# Side-chain changes in a minibinder against a Sulfurovum porin family protein

The target is a porin family protein from Sulfurovum sp. bin170.

Target sequence: MERWFEMGATASYFSYKTEDREIENSSLFGGVTISSGFMREDIGVGFISEFGHLDLAINQESTEDRKVYGAYGMIGPTFRYSLNRVSTFHMDFMAGISDLNSIDVMGVARIGLNFKILKRGFFDINYGVNYLGLKDMGDGMSSSYNGTVGASFGYRF

Starting binder sequence: SERRRRFTLFLARLNAEAVKRIPGKEDARDALRLLEGAFRGFSPDPEEAEEVAEEFRKVEREIMEEN

Predicted structure:
């Protein structure tokens, strides 16, 4: 049975869309990602943690544009399938919380390809969906689901 | 927010435990030091950053002493 422990820097981009087309709100979340688990043959299971900052840009026609940002942390299961000696497919499902006043809960479901680079490095590209529970302001703001694209790179221990 | 702070400490402790499974004491120590730096860099509160750092230093001492 083979084990993995990976730690890296990560960044994910999403477009925060509700019903508007006049708002440009390229938003980011990212920081550190940590993945650890066990592989048997080509199949692995483990957990993944991620924490960092969420940077949400909200453009409003009737008021000044605003940026909402704060710390976040998430954790959940991750599943791996080795495609070959350098490439691994993975699925991550994380839930957590944010320190944004308007967010109570957040989550991510994503798939990705992880590539071994150099002797002990990795590079990862991923696509997924995040969930932002925008509710902390008490105004009943609706939750949002947003498509994400992200990348990570770091070290395999 | 106290809930977020407690969740961050939970993440730190979980990953510190996972580091103990890294083969090789030097690699485990390097991982712990990177984790400490990462949590300090992303902690919004210096007091929280110190609590996190102390958890990682405890684990580092355990690993290096070879109990």
């Amino acid at each position: 049975m083979e084990r993995w422990f990976e730690m890296g820097a990560t960044a994910s981009y999403f477009s925060y869309k509700t019903e508007d087309r006049e708002i440009e709100n390229s938003s980011l979340f990212g920081g550190v990602t940590i993945s650890s688990g066990f592989m048997r043959e080509d199949i692995g299971v483990g957990f993944i943690s991620e924490f960092g900052h969420l940077d949400l840009a909200i453009n409003q026609e009737s008021t000044e544009d605003r940026k909402v940002y704060g710390a976040y942390g998430m954790i959940g299961p991750t599943f791996r399938y080795s495609l070959n000696r350098v490439s691994t497919f993975h699925m991550d499902f994380m839930a957590g919380i944010s320190d944004l006043n308007s967010i109570d809960v957040m989550g991510v479901a994503r798939i990705g390809l992880n590539f071994k680079i150099l002797k002990r490095g990795f590079f990862d590209i991923n696509y997924g969906v995040n969930y932002l529970g925008l509710k902390d302001m008490g105004d009943g703001m609706s939750s949002s689901y947003n498509g994400t694209v992200g990348a990570s790179f770091g070290y395999r221990f | 927010s106290e809930r977020r702070r407690r969740f961050t400490l939970f993440l730190a402790r979980l990953n510190a435990e996972a580091v103990k499974r890294i083969p090789g004491k030097e690699d485990a120590r390097d991982a712990l030091r990177l984790l400490e730096g990462a949590f300090r860099g992303f902690s919004p509160d210096p007091e929280e950053a110190e609590e996190v750092a102390e958890e990682f230093r405890k684990v580092e001492r355990e690993i290096m002493e070879e109990n």

However plausible they seem, the structures and binding effects described here are computed, not measured.

## L11F + L35M

The mutant L11F + L35M is predicted to bind far worse than the starting design, which remains the reference. Binder Leu11, in helix 1, rests on target Gly73 and Ile75, while Leu35, in helix 2, meets target Met7 and Ile34. A rigid ring or a longer chain may fit these sites poorly, but the mutant has no reliable modelled placement to show which.

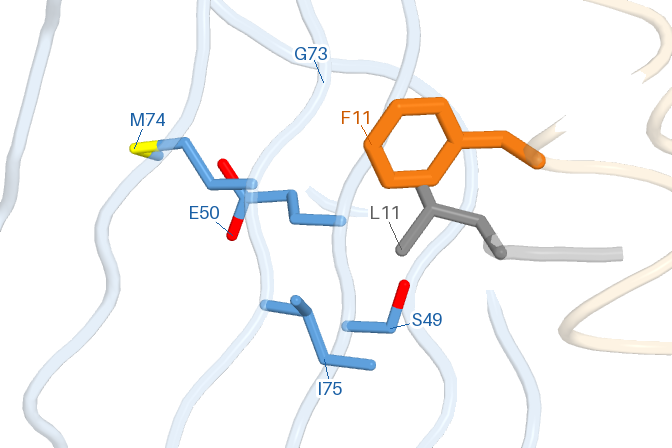
L11F beside target Ser49, Gly73 and Ile75, with the old side chain in gray, the new one in orange and target residues in blue. In every panel, a dashed line is a polar contact in that particular model; only those that persist from model to model count as bonds in the text.

## R4W + D45S

With R4W + D45S, the modelled interaction gets stronger, and this mutant becomes the reference. Binder Arg4, early in helix 1, touches target Ile97 and forms a salt bridge with Asp99. Tryptophan gives up the charge pairing but spreads further, over target Ala71, Tyr72, Gly73 and Ser98. Binder Arg3 also loses its salt bridge to target Asp104, while binder Phe10 reaches target Ile75. The broad indole could be replacing ionic contacts with buried surface, although D45S, in a loop without lasting target contact, may contribute.

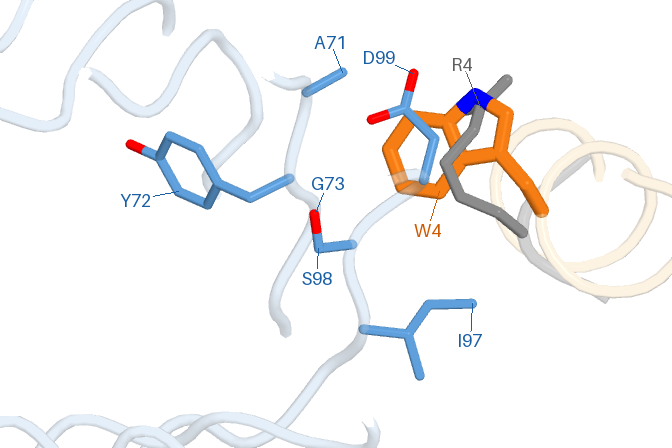
R4W among target Ala71, Tyr72, Gly73, Ile97, Ser98 and Asp99.

## V19A + P44S

V19A + P44S is expected to help, and both changes are carried forward. In helix 1 of the binder, Ala19 touches target Phe5 just as valine does, and loop position 44 makes no persistent contact as either proline or serine. The contacts do not explain the gain, though a methyl group may sit more easily against the ring than a branched side chain.

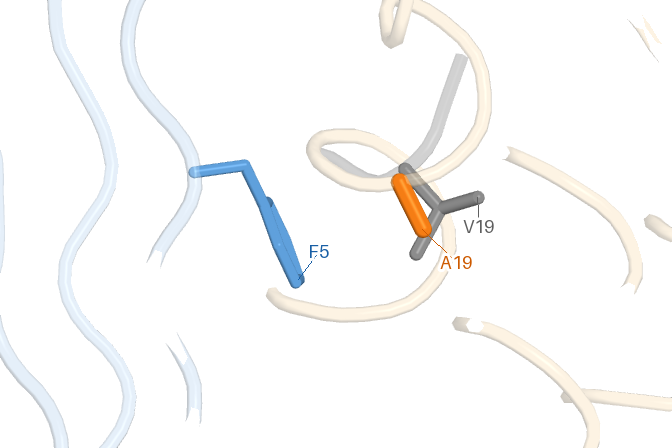
V19A next to target Phe5.

## F10L + L35V

F10L + L35V is predicted to be harmless but no improvement, so the reference stands. Leucine at binder position 10 loses the contact with target Ile75, suggesting that this contact is dispensable. Binder Val35, although shorter than leucine, still reaches the hydrophobic patch of target Phe5, Met7 and Ile34.

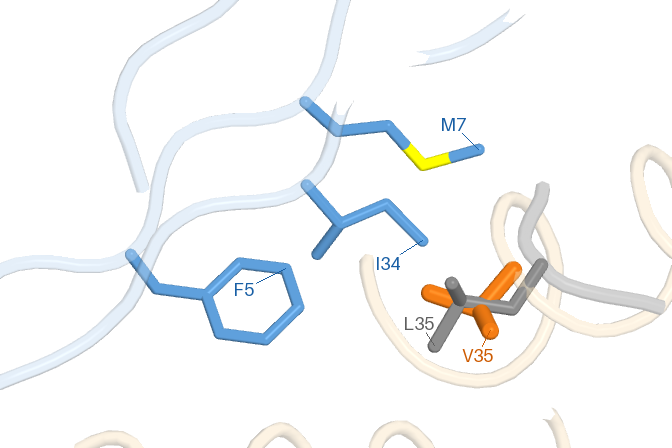
L35V with target Phe5, Met7 and Ile34.

## W4Y + F39M

W4Y + F39M is expected to be a much weaker binder and is discarded. In the reference, binder Trp4 covers the target surface around Ala71 and Ile97, and Phe39, in helix 2, lies against target Ile34 and Phe51. Methionine removes a flat ring from that nonpolar site, and tyrosine brings a hydroxyl to the other. Either could matter, as the mutant cannot be positioned with confidence.

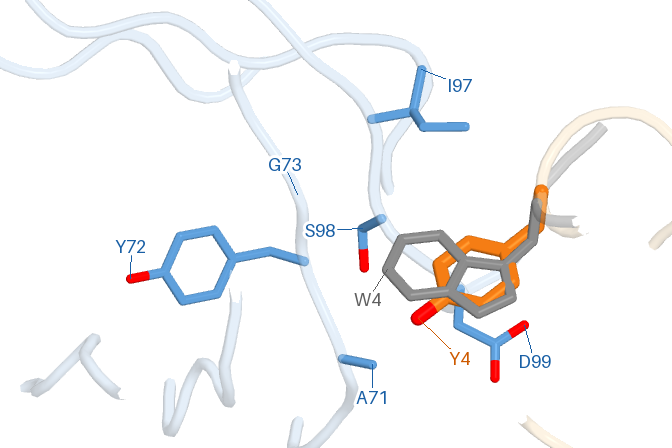
W4Y, overlaid on the reference pose, near target Ala71, Tyr72, Ile97 and Asp99.

## F10I + L14F

Predicted binding is essentially unchanged by F10I + L14F, which is not kept. Binder Ile10 no longer reaches target Ile75, but Phe14, a turn along helix 1, picks up that residue while retaining leucine's contact with target Phe47. Binder Ala18 loses touch with target Phe47. The packing seems to be redistributed without net benefit.

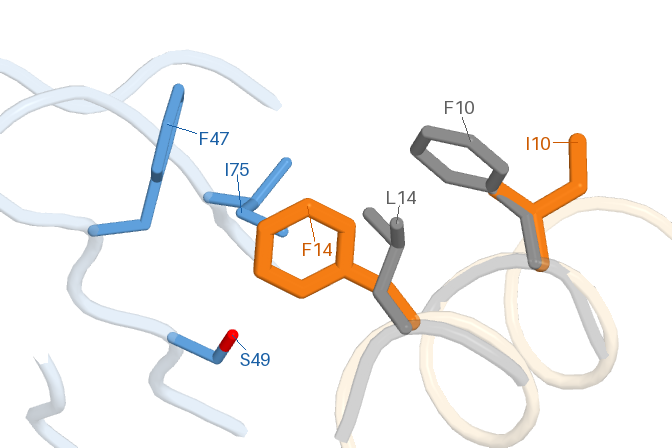
L14F and F10I with target Phe47, Ser49 and Ile75.

## T8Y + L14H + G41Y

The mutant T8Y + L14H + G41Y is predicted to bind better and takes over as the reference. In helix 1, binder Thr8 has no lasting partner, whereas Tyr8 extends to target Phe51. Binder His14 spans target Phe47 and Ile75, where leucine meets only Phe47. Tyr41, in helix 2, makes no stable contact. Binder Phe7, Leu11 and Phe42 also settle against target Gly96, Gly73 and Gly31, respectively, while Ala18 and Ala38 each shed a contact. The new aromatic pairing at position 8 is a plausible source of the gain, but no change is isolated.

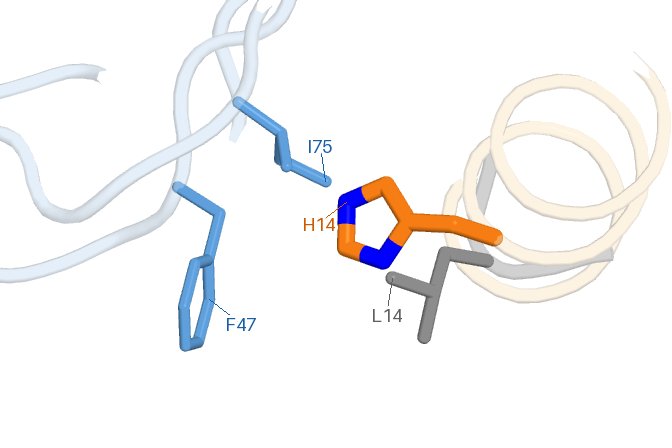
L14H beside target Phe47 and Ile75.

## F10M + D27T + L34I

F10M + D27T + L34I is expected neither to help nor to hurt, and the reference is retained. Binder Met10 only grazes target Ile75. In helix 2, Thr27 trades aspartate's salt bridge with target Arg120 for contact with Phe157, and Ile34 keeps leucine's target partners, Met7 and Phe157. The salt bridge thus appears replaceable, perhaps because an exposed charge pair gains little over hydration.

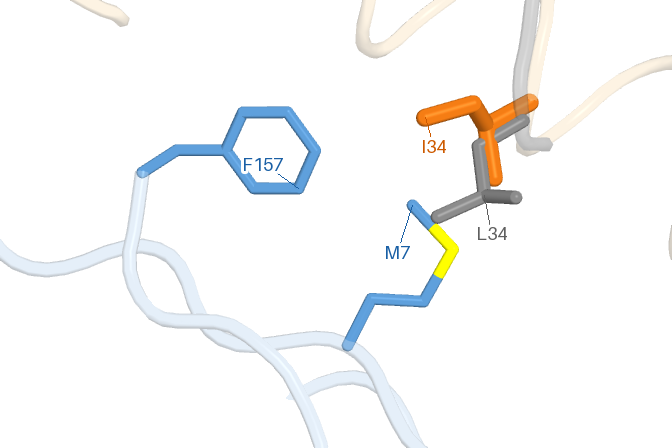
L34I with target Met7 and Phe157.

## Y8F + A31F

Under Y8F + A31F the modelled interaction gets far weaker, and neither change is kept. Binder position 8 loses only a hydroxyl and retains a ring that could meet target Phe51. Binder Ala31, in helix 2, already touches target Phe157 with just a methyl group, so phenylalanine may crowd the site. No dependable pose emerges to confirm this.

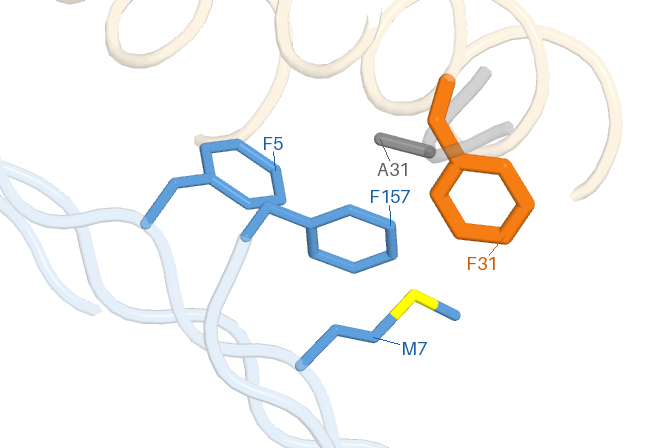
A31F, overlaid on the reference pose, with target Phe5, Met7 and Phe157.

## H14Y + N15Y

H14Y + N15Y is expected to hurt, so the reference stays. Binder Tyr14 keeps histidine's target partners, Phe47 and Ile75. Binder Asn15 touches target Ile34 and hydrogen-bonds to Ser49; tyrosine preserves both interactions, adding target Phe5 and a bond to the Ser49 backbone. However, binder Phe7, Leu11 and Ala18 lose contact with target Gly96, Gly73 and Phe5, respectively. The adjacent bulky rings may lift helix 1 enough to outweigh their local gains.

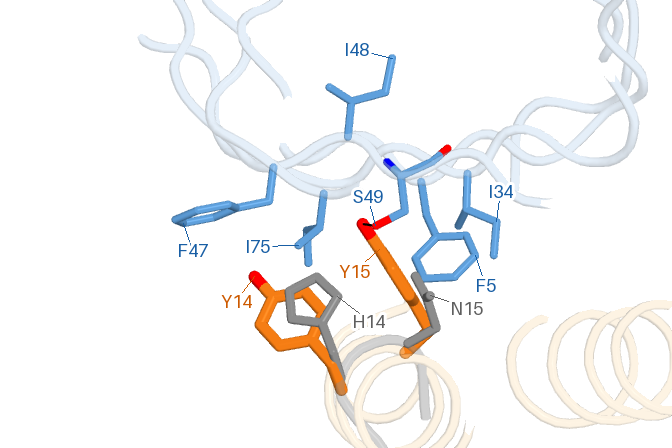
N15Y and H14Y with target Phe5, Ile34, Phe47, Ser49 and Ile75.

## W4F + A38W

W4F + A38W is predicted to bind about as well as the reference and does not replace it. Binder Phe4 covers the same target patch as tryptophan, except for Gly73. In helix 2, binder Trp38 touches only target Val32, as alanine does, so its bulk finds no new partner. Since a smaller ring is tolerated at position 4, the predicted loss with W4Y + F39M more likely involves the hydroxyl or the removal of Phe39.

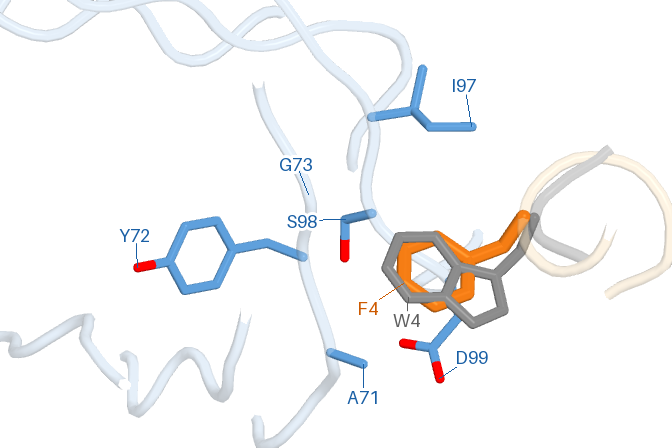
W4F among target Ala71, Tyr72, Gly73, Ile97 and Asp99.

## F7Y + A18E

The modelled interaction holds steady with F7Y + A18E, which is not adopted. Binder Phe7 lies across target Gly73, Met74, Ile75, Gly96 and Ile97, where the glycines leave room for a flat ring. Tyrosine gives up Met74 and Ile75 but hydrogen-bonds to the target backbone at Gly73 and Ala95. Binder Glu18 stays against target Phe5 and bonds to Ser36, while binder Arg21 approaches the like-charged target Arg3. The new bonds may merely offset the repulsion, lost packing and cost of burying polar groups.

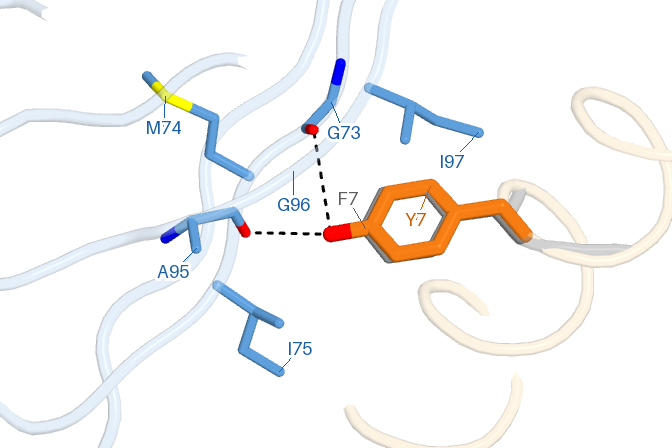
F7Y with target Gly73, Met74, Ile75, Ala95, Gly96 and Ile97.

## R3Y + W4S + I22F

R3Y + W4S + I22F is predicted to be very harmful and is set aside. Binder Arg3 rests on target Ile97 and hydrogen-bonds to the backbone of Asp104, whereas tyrosine only brushes Ile97. Binder Ser4 replaces the indole's broad coverage with a hydrogen bond to target Asp99. In the binder loop, Phe22 adds target Arg3 to isoleucine's partners, Phe5 and Phe157, while the salt bridge from binder Asp27 disappears. Loosening the start of helix 1 is a plausible cause, though Phe22 cannot be excluded.

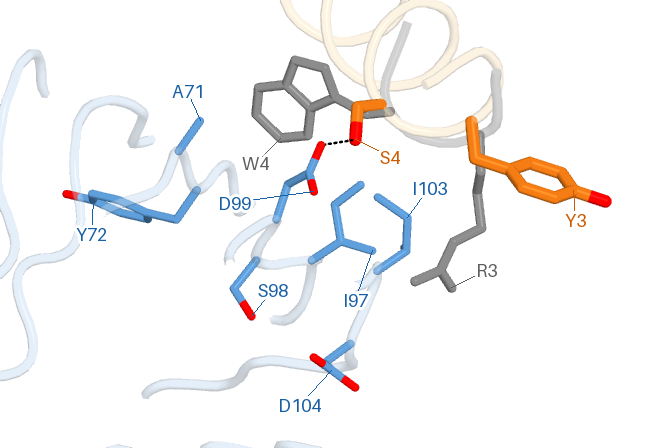
W4S and R3Y with target Ala71, Tyr72, Ile97, Asp99 and Asp104.

## F7S + A31E

The mutant F7S + A31E is expected to be a far weaker binder, leaving the reference in place. Binder Ser7 retains only target Ile97 and vacates the glycine-rich surface. Binder Glu31 puts a carboxylate against target Phe5 and Phe157, which offer no countercharge. Binder Phe10, Ala18 and Ala19 also lose their target contacts. Both the missing ring and the poorly accommodated charge could contribute.

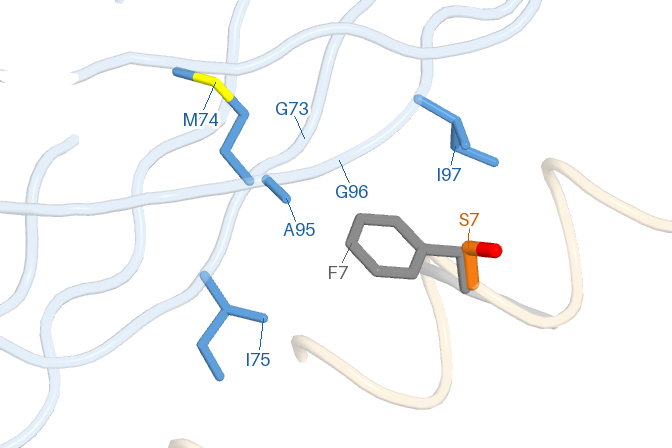
F7S with target Gly73, Met74, Ile75, Gly96 and Ile97.

## R3H + A19Q

R3H + A19Q is expected to hurt greatly and is not retained. Binder His3 scarcely reaches target Ile97 and lacks the bond to the Asp104 backbone. Binder Gln19 still meets target Phe5, but with a longer, polar side chain. Further off, binder Asp27 loses target Arg120 and binder Leu34 loses target Phe157, hinting that helix 2 shifts, perhaps to make room for glutamine.

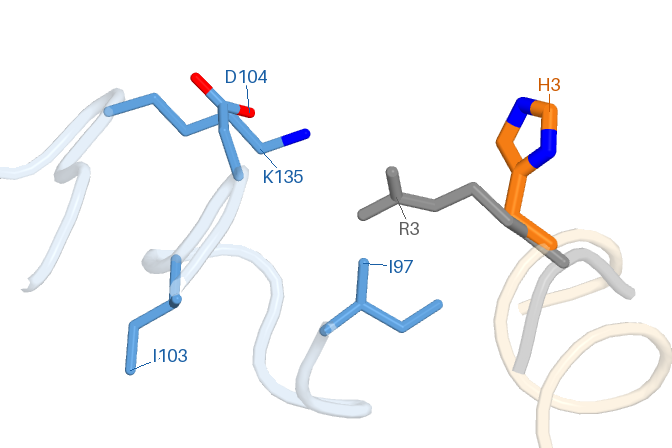
R3H near target Ile97, Ile103 and Asp104.

## F10Y + R21N + I22L

F10Y + R21N + I22L is predicted to be neutral, and the reference is unchanged. Binder Tyr10 keeps the contact with target Ile75, and Leu22 keeps those with target Phe5 and Phe157. At the end of helix 1, binder Arg21 only skims target Arg3 and Phe38, while Asn21 makes a backbone hydrogen bond with that arginine. The nonpolar packing is preserved, and the extra bond seems to add little.

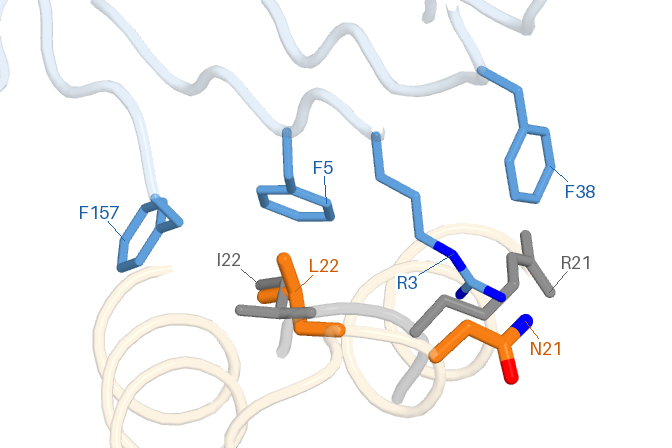
I22L and R21N with target Arg3, Phe5, Phe38 and Phe157.

## F7V + A19V

With F7V + A19V the design is predicted to bind worse, and the mutant is dropped. Binder Val7, like serine, reaches only target Ile97, suggesting that hydrophobicity cannot substitute for a ring's breadth. Binder Val19 still touches target Phe5, but undoes part of an earlier favorable pair and may share in the loss.

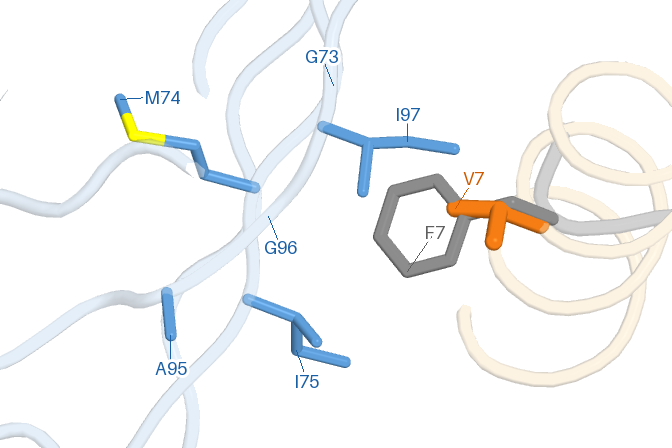
F7V with target Gly73, Met74, Ile75, Gly96 and Ile97.

## R3K + W4R

R3K + W4R leaves the modelled interaction about as strong as before and is not carried forward. Binder Lys3 holds no lasting target contact, and Arg4 exchanges the indole's coverage for packing and a salt bridge with target Asp99. Neither Trp4 nor the hydrogen bond from binder Arg3 therefore appears essential here, possibly because charge pairing compensates. This also cautions against crediting tryptophan alone for the gain with R4W + D45S.

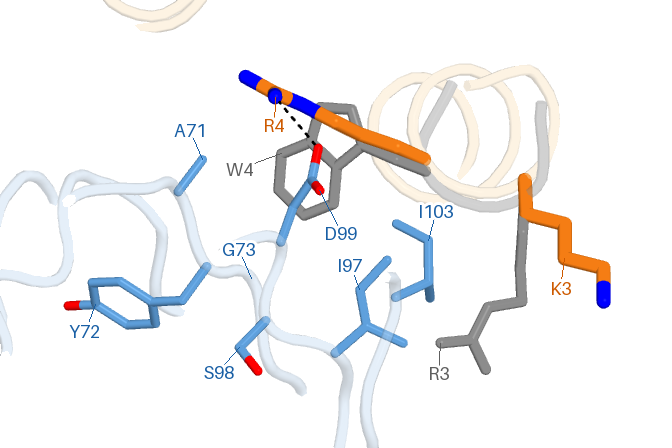
W4R and R3K with target Ala71, Tyr72, Ile97, Asp99 and Ile103.

## The final design and the target's preferences

The best design overall carries R4W + T8Y + L14H + V19A + G41Y + P44S + D45S. It has a confidently modelled interface and is predicted to bind far better than the starting design.

Final binder sequence: SERWRRFYLFLARHNAEAAKRIPGKEDARDALRLLEGAFRYFSSSPEEAEEVAEEFRKVEREIMEEN

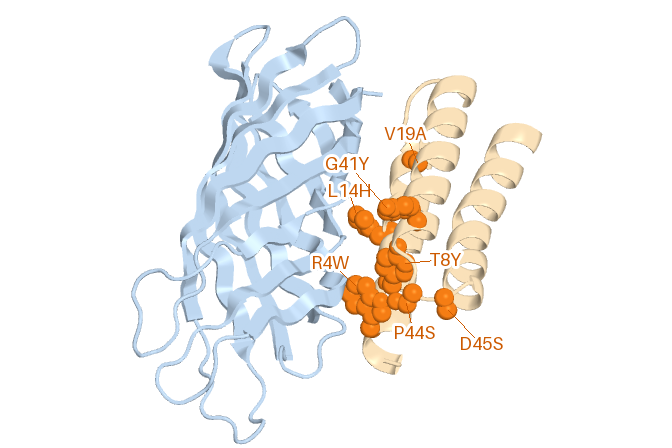
The whole final complex, with the target in pale blue, the binder in pale orange and side chains that differ from the start as orange spheres.

The predictions favor two helices laid across a largely nonpolar face of the target's strands, although each preference is inferred from combined changes. In the binder's helix 1, they favor phenylalanine or tyrosine at position 7, over target Gly73 and Gly96, and Tyr8 against target Phe51. Position 4 accepts tryptophan, phenylalanine or an arginine paired with target Asp99, and position 3 accepts arginine or lysine. Binder Leu11, His14 and Asn15 fill the middle of the interface, by target Ile75, Phe47 and Ser49.

Where the binder meets target Phe5, Met7 and Phe157, the predictions favor alanine at positions 19 and 31, with branched aliphatic residues at 22, 34 and 35. Binder Phe39 and Phe42 complete the packing around target Phe51, though Phe42 is never varied. Binder positions 10, 18, 21, 27 and 38 appear more permissive.

The predictions argue against small side chains at binder position 7, bulk or charge at 31, glutamine at 19 and paired tyrosines at 14 and 15. Phe11, Met35, Tyr4, Ser4, Met39, Tyr3, His3 and Phe22 in the binder also warrant caution, since each appears only in a mutant predicted to bind far worse.